# Mutating a minibinder against a Roseibium protein

The target is a putative cytoplasmic protein from Roseibium, or possibly one domain of it.

Target sequence: MTQTRLRALLNTFFAAFNAGDTAQLSQLVTDDVVLDINQEQRRVGRDAFLAFNALMRQSFKERVCSLRIHVSEDGMRAGAEYKVSGSCAFNLGENGAWSSSAQERYLLSVGSFFELRGNRIARMTAYYNEVDRIARAVPPGAQLPQSARLKQFANQIAA

Starting binder sequence: MKEVLKKLKEKLGMSMRDVVILVEIAGEMSDEQLKQLAKYLMEENGEEMGLEPEDFDEILELLKEARREYREIARKYARR

Backbone model:
């Protein structure tokens, strides 16, 4: 893939993410796509990728901004630096009524790497500091993030 | 799905990102594994959240509902 086409593919991918265009996202990834985010459980396959995207969209309102794309000479790899601006907050009132008045707002600084195959994304990584999603510093000697501890537990009971 | 996510977040005191991951993990578990997961959550989150032994059944039922709704989402995309 040419560098120009690879850059266009990644711009389309992030635009589709921002637009909530699931059909476009589906066409931009391979059927066996791998998604690695921080220390979370690896997600494998277009179905898992799209299910995760759908679940995230039910939980958060996120937007990618400040995008910088770097493409390899051979058109097989790329990197991206970007911000994710997001919010999620739902409160249940005293009478059980839905309320959206309180929202967790965050701004993540994210680095991602991409592997391409057949003009589609075959693997995407994403790395950011988990403390940026919450408003507190992690003390020295702190445990693994809860997402990583959940992964460890799930692996233990599957054995 | 939004209601289950919200109830789990409130009950367990987890970030919404961690609740999303919890639901994905639960979505692939058997009933026995969900019982083990509910027990794990009572041990990990229960003291800070003031959970009582009665909360185990509520958390387990929420995990079962989350599994059902996650599997519906996953099934929608498995036919593509």
């Amino acid at each position: 893939m040419t560098q120009t086409r690879l850059r266009a593919l990644l711009n389309t991918f992030f635009a589709a993410f921002n637009a909530g265009d699931t059909a476009q996202l589906s066409q931009l990834v391979t059927d066996d796509v791998v998604l690695d985010i921080n220390q979370e459980q690896r997600r494998v396959g277009r179905d898992a990728f799209l299910a995760f995207n759908a679940l995230m969209r039910q939980s958060f309102k996120e937007r990618v901004c400040s995008l910088r794309i770097h493409v390899s000479e051979d058109g097989m790899r790329a990197g991206a630096e970007y911000k994710v601006s997001g919010s999620c907050a739902f409160n249940l009132g005293e009478n059980g009524a839905w309320s959206s008045s309180a929202q967790e707002r965050y701004l993540l600084s994210v680095g991602s790497f991409f592997e391409l195959r057949g003009n589609r994304i075959a693997r995407m990584t994403a790395y950011y500091n988990e403390v940026d999603r919450i408003a507190r510093a992690v003390p020295p000697g702190a445990q693994l993030p809860q997402s990583a501890r959940l992964k460890q537990f799930a692996n233990q009971i599957a054995a | 799905m939004k209601e289950v996510l919200k109830k789990l977040k409130e009950k367990l005191g987890m970030s919404m990102r961690d609740v999303v991951i919890l639901v994905e993990i639960a979505g692939e578990m058997s009933d026995e594994q969900l019982k083990q997961l509910a027990k794990y959550l009572m041990e990990e989150n229960g003291e800070e959240m003031g959970l009582e032994p009665e909360d185990f059944d509520e958390i387990l039922e929420l995990l079962k509902e989350a599994r059902r709704e996650y599997r519906e989402i996953a099934r929608k995309y498995a036919r593509r």

Every structure and binding outcome described here is a computed prediction, and none is a measurement.

1. If the starting binder is mutated from E to Y at position 10, it is predicted to bind the target more strongly. Neither residue at this site in the binder's first helix makes a steady contact with the target, so direct contacts do not explain the gain. Nearby, binder K2 and L5 now touch target F90, while binder K9 trades its salt bridge with target E104 for contact with target L92. The benefit may come from a shift in how the helix sits. This design becomes the running best.

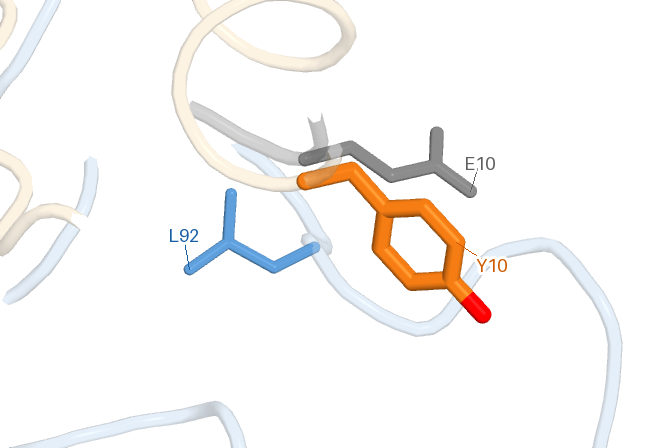
E to Y at position 10 is shown with target L92, with the old side chain in gray, the new one in orange and the target residue in blue. Each close-up shows one of several predicted models, with close polar atoms joined by dashes; some don't hold up in repeat predictions, and the text doesn't count them.

2. For the design with L to Y at position 5, the predicted affinity declines. In the running best, binder L5 lies in the first helix against target S59 and F90. The tyrosine instead touches target L55 and hydrogen-bonds to target Q58, while binder M1 changes partners and binder K2 loses target F90. The bulky ring may displace the start of the helix at a cost that the hydrogen bond does not repay. The binder keeps L5.

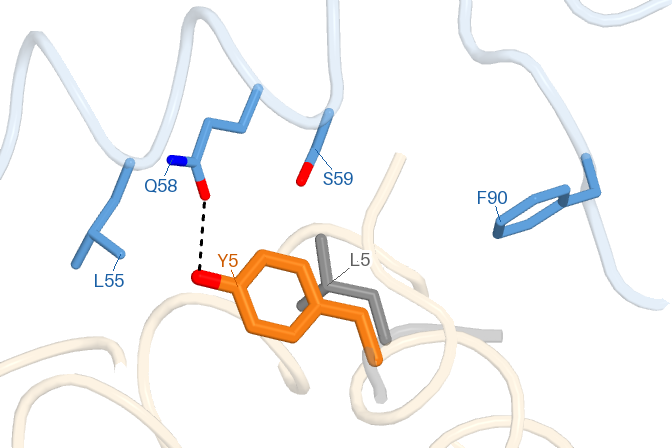
L to Y at position 5 is shown with target L55, Q58, S59 and F90.

3. In the modelled complex, R to E at position 17 is an affinity-reducing mutation. Binder R17, in the second helix, forms a salt bridge with target E40 and touches target M56 and R133, although it lies close to the like charges of target R43 and R133. With glutamate, the binder cannot be placed reliably on the target, so its new contacts are unknown. A plausible cause is repulsion between the added negative charge and target E40. The running best is unchanged.

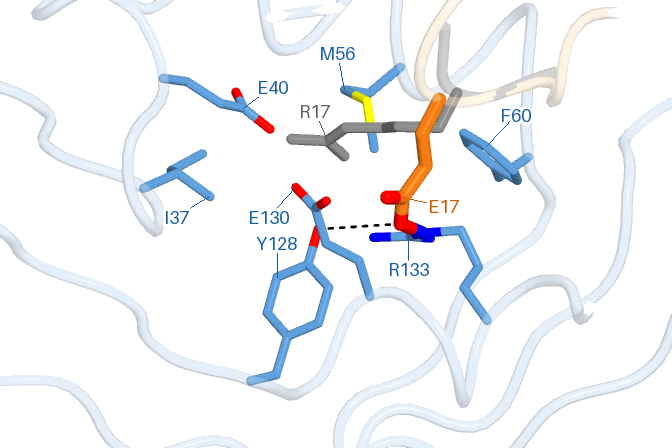
R to E at position 17 is shown with target residues including E40, M56, E130 and R133.

4. With N to R at position 45 installed, the design is expected to be a roughly equivalent binder. Binder N45, in the third helix, hydrogen-bonds to target Q146, whereas the arginine finds no lasting partner. Elsewhere, binder K9 regains its salt bridge with target E104. Either the hydrogen bond contributes little or the restored salt bridge offsets its loss. The mutation is not carried forward.

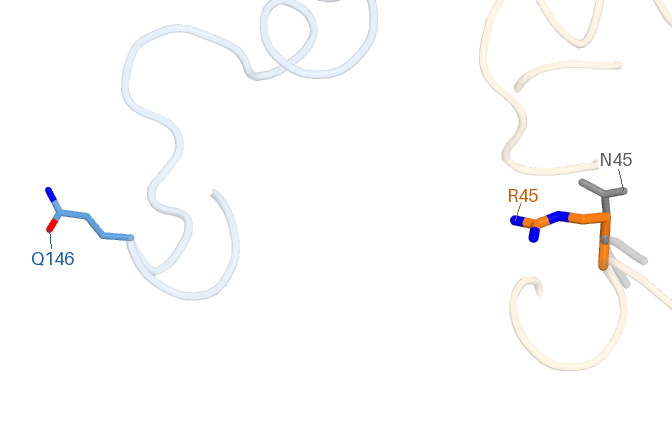
N to R at position 45 is shown with target Q146.

5. The computed result for K to H at position 9 is much tighter binding. Binder K9, in the first helix, touches only target L92. Histidine keeps that contact, adds target W98 and S100, and hydrogen-bonds to S100. Neighboring binder Y10 also comes to rest against target W98 and S100, with a backbone hydrogen bond to W98. A compact ring that offers both a flat face and polar atoms probably suits this patch better than a flexible, charged lysine. The design, now carrying H9 and Y10, becomes the running best.

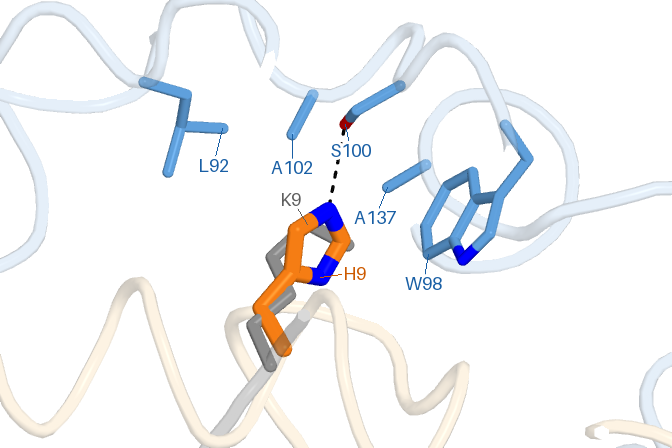
K to H at position 9 is shown with target residues including L92, W98 and S100.

6. If the running best is mutated from D to S at position 18, it is predicted to bind about as strongly. Binder D18, in the second helix, rests against target Q146, and the smaller serine only grazes target Q146, S147 and L150. Among the changes elsewhere, binder V20 gains target F60 and binder R17 moves away from target R133. The aspartate's charge appears to be dispensable, but serine offers no advantage, so D18 stays.

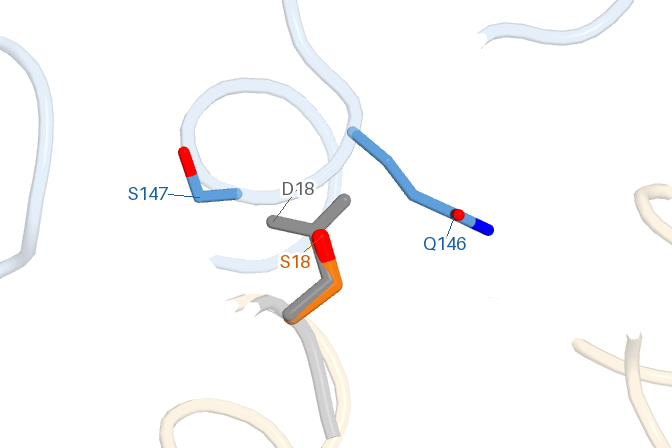
D to S at position 18 is shown with target Q146 and S147.

7. For the design with E to K at position 24, the predicted affinity declines sharply. Binder E24, in the second helix, forms a salt bridge with target R43 and lies against target F52. The lysine design yields no trustworthy arrangement of the complex. Reversing the charge presumably turns attraction to target R43 into repulsion, although there are no reliable new contacts to confirm this. The mutation is discarded.

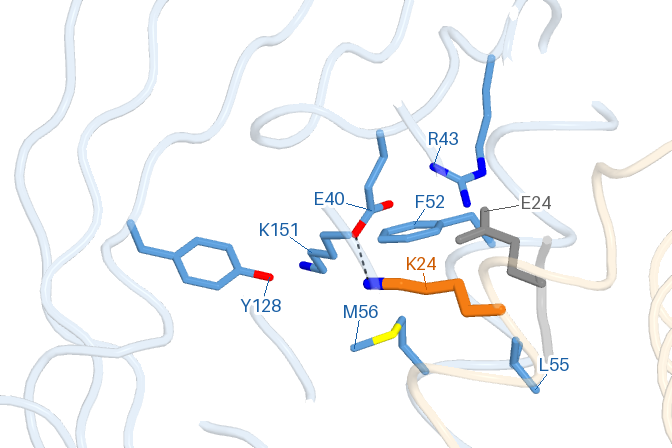
E to K at position 24 is shown with target residues including E40, R43, F52 and L55.

8. In the modelled complex, A to R at position 74 is an affinity-enhancing mutation. Binder A74, in the fourth helix, scarcely reaches target A51. Arginine extends along D47, A48 and A51 of a target helix and forms a salt bridge with D47. The gain likely comes from filling unused space with a side chain of complementary charge, though contacts along the binder's first helix also shift. R74 joins H9 and Y10 in the running best.

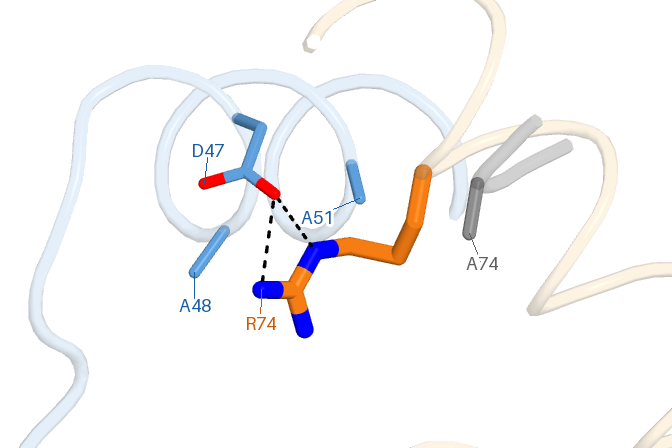
A to R at position 74 is shown with target D47, A48 and A51.

9. With Y to F at position 77 installed, the design is expected to bind about as well as the running best. Binder Y77, in the fourth helix, sits against target T22, D47, L50 and A51, and phenylalanine meets the same residues. The side chains differ only by a hydroxyl group, which suggests that the ring supplies whatever this position contributes. The binder keeps Y77.

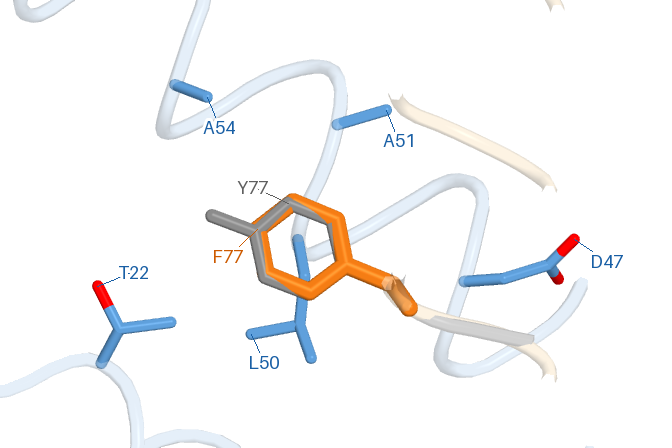
Y to F at position 77 is shown with target T22, D47, L50, A51 and A54.

10. If the running best is mutated from E to D at position 24, it is predicted to bind far less strongly. Binder E24 touches target L55 and forms a salt bridge with target R43. Aspartate preserves the salt bridge but loses L55, and binder R17 loses contact with target F52 and E130. Negative charge alone is evidently not enough. Being one methylene group shorter, aspartate may reach target R43 only by disturbing the fit of the binder's second helix. E24 is retained.

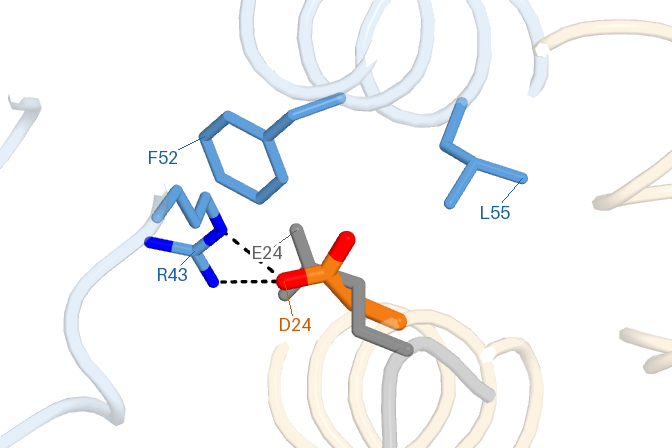
E to D at position 24 is shown with target R43, F52 and L55.

11. If R is changed to L at position 17, the binder is predicted to hold the target about as strongly. In the running best, binder R17 forms a salt bridge with target E40, hydrogen-bonds to target Y128 and touches target F52, M56 and E130. Leucine keeps only M56 and E130, but it also removes a positive charge from beside target R43 and R133. The lost attraction and the relieved repulsion may roughly cancel. The running best stays as it is.

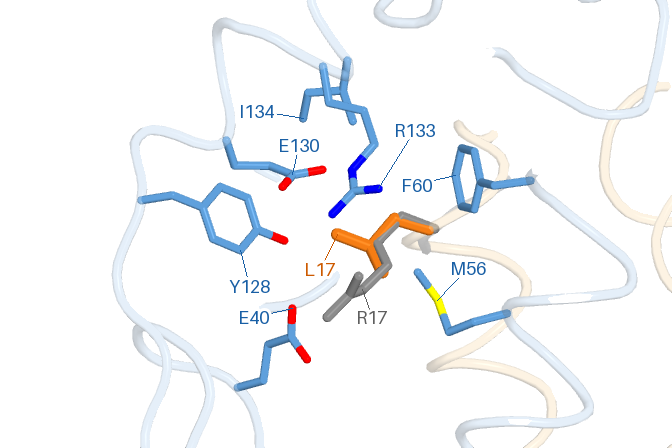
R to L at position 17 is shown with target residues including E40, M56, Y128, E130 and R133.

12. For the design with L to M at position 5, the predicted affinity holds steady. Binder L5 now rests against target Q58, while methionine only brushes target L55, Q58 and S59. Both side chains are nonpolar and of similar size, which may explain why the first helix tolerates methionine better than the larger tyrosine. The mutation is not adopted.

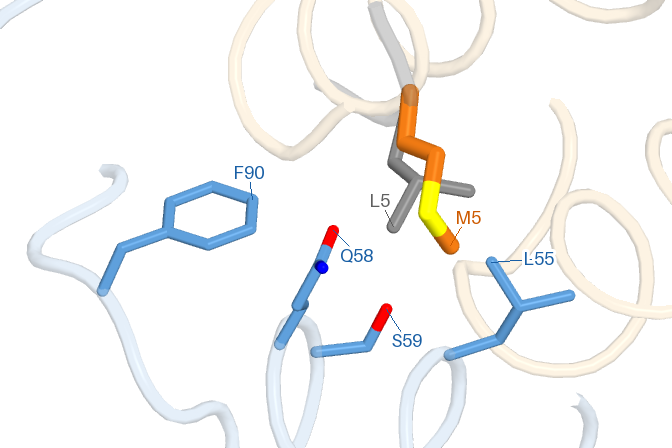
L to M at position 5 is shown with target L55, Q58, S59 and F90.

13. In the modelled complex, R to N at position 17 is an affinity-neutral mutation. Asparagine gives up the arginine's salt bridge with target E40 and its contacts with target F52, M56, Y128 and E130, and instead hydrogen-bonds to target E40 and R133. An uncharged amide can both donate and accept hydrogen bonds, so it probably suits this patch of mixed charge. Together with the leucine result, this suggests that glutamate fares poorly here because of its negative charge. R17 remains in the running best.

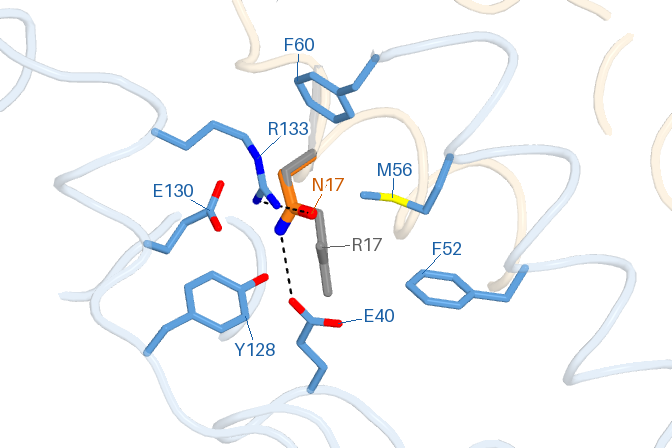
R to N at position 17 is shown with target residues including E40, Y128, E130 and R133.

14. With L to E at position 41 installed, the design is predicted to be a comparable binder. Binder L41, in the third helix, makes only glancing contact with target Q146 and L150, and glutamate just skims L150. The position seems too marginal to the interface for even a new charge to matter much. The binder keeps L41.

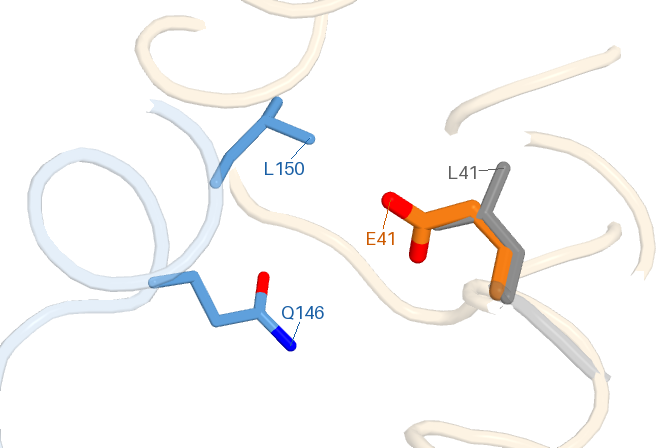
L to E at position 41 is shown with target Q146 and L150.

15. The computed result for E to W at position 24 is much weaker binding. Tryptophan spreads over target I37, E40, R43 and F52 and makes a backbone hydrogen bond with R43, but it gives up the glutamate's salt bridge with R43 and its contact with target L55. Binder M1 and K2 also lose their hold on target Q58. The broader contact apparently cannot make up for the missing charge pair and the strain of fitting a large ring. The mutation is discarded.

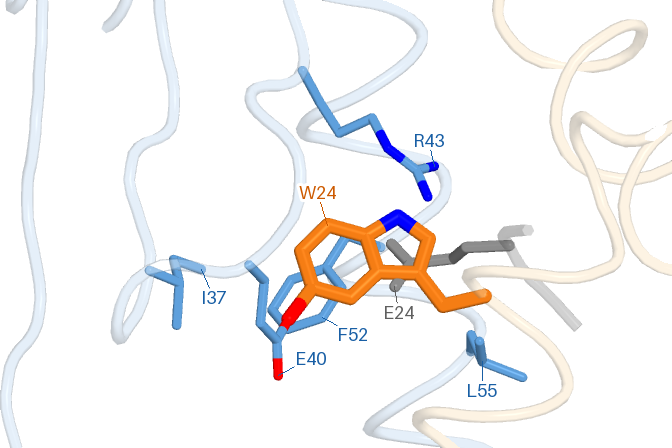
E to W at position 24 is shown with target I37, E40, R43, F52 and L55.

16. If the running best is mutated from E to Q at position 44, it is expected to bind about as strongly. Binder E44, in the third helix, forms a salt bridge with target R149, which the uncharged glutamine hardly reaches. This charge pair seems to add little, perhaps because water competes well for both partners. E44 stays.

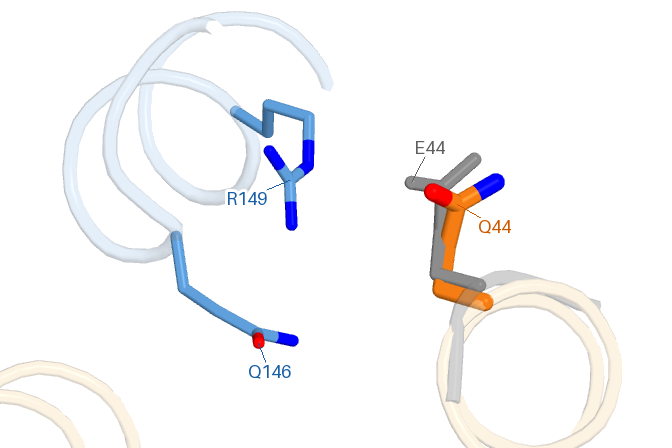
E to Q at position 44 is shown with target Q146 and R149.

17. For the design with M to P at position 16, the predicted affinity improves. Binder M16, near the start of the second helix, touches target S59, F60 and F90. Proline keeps F60 and F90 and exchanges S59 for target C88. Around it, binder K2 gains target A89, binder H9 gains target F90 and binder R17 gains target F60, although binder E24 loses target L55. Proline is often well tolerated in the first turn of a helix, and its compact, rigid ring may let the binder settle closer to this nonpolar patch. This design becomes the running best.

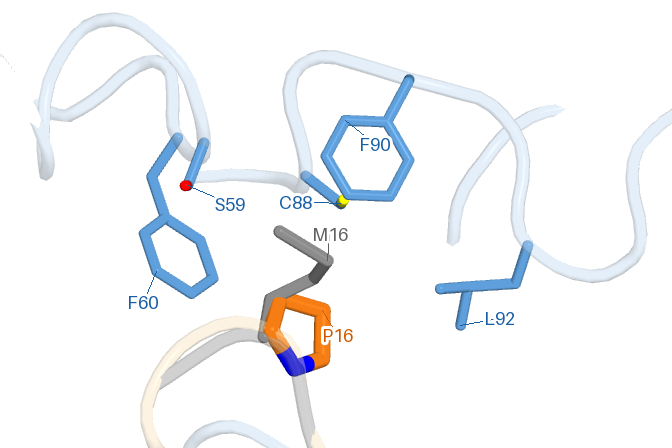
M to P at position 16 is shown with target S59, F60, C88, F90 and L92.

The best design overall combines K to H at position 9, E to Y at position 10, M to P at position 16 and A to R at position 74. It is predicted to bind far better than the starting binder, and its interface is modelled with confidence.

Final binder sequence: MKEVLKKLHYKLGMSPRDVVILVEIAGEMSDEQLKQLAKYLMEENGEEMGLEPEDFDEILELLKEARREYREIRRKYARR

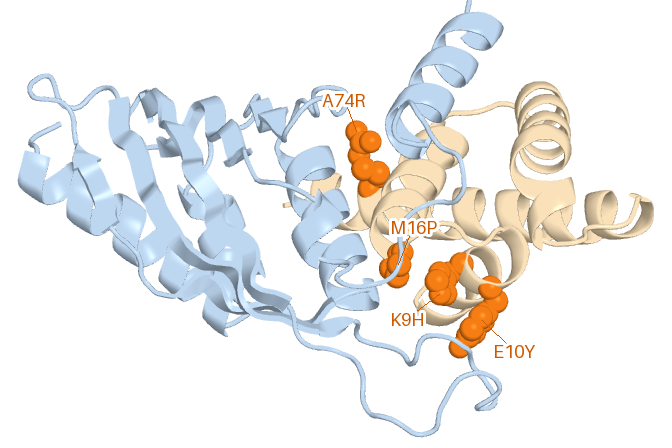
The whole final complex is shown with the target in pale blue, the binder in pale orange and the side chains that differ from the start as orange spheres.

Against this target, the predictions favor a second helix anchored by glutamate at binder position 24, paired with target R43. Both charge and length appear to matter, since lysine, aspartate and tryptophan each bring a large predicted loss. Binder V20 and V23 cover the nonpolar patch formed by target F52, L55 and M56, while binder L22, I25, M29, L37 and Y40 cover target L150, F153, A154 and I157. These binder positions are untested, so their importance is inferred from contacts alone.

Around this center, the predictions favor histidine at binder position 9, tyrosine at 10 and proline at 16, all near the target segment from C88 to G93. The exact partners vary between designs: in the final complex, binder H9 lies against target F90 and L92, binder Y10 meets target G93 and the backbone of N91, and neither retains target W98 or S100. In the binder's fourth helix, arginine at position 74 is favored opposite target D47, and either tyrosine or phenylalanine serves at 77.

Binder position 17 accepts arginine, leucine or asparagine, and the mutations tried at 18, 41, 44 and 45 make little predicted difference. The predictions favor keeping a medium-sized nonpolar side chain at position 5 in preference to tyrosine, avoiding negative charge at 17, and above all preserving the glutamate at 24.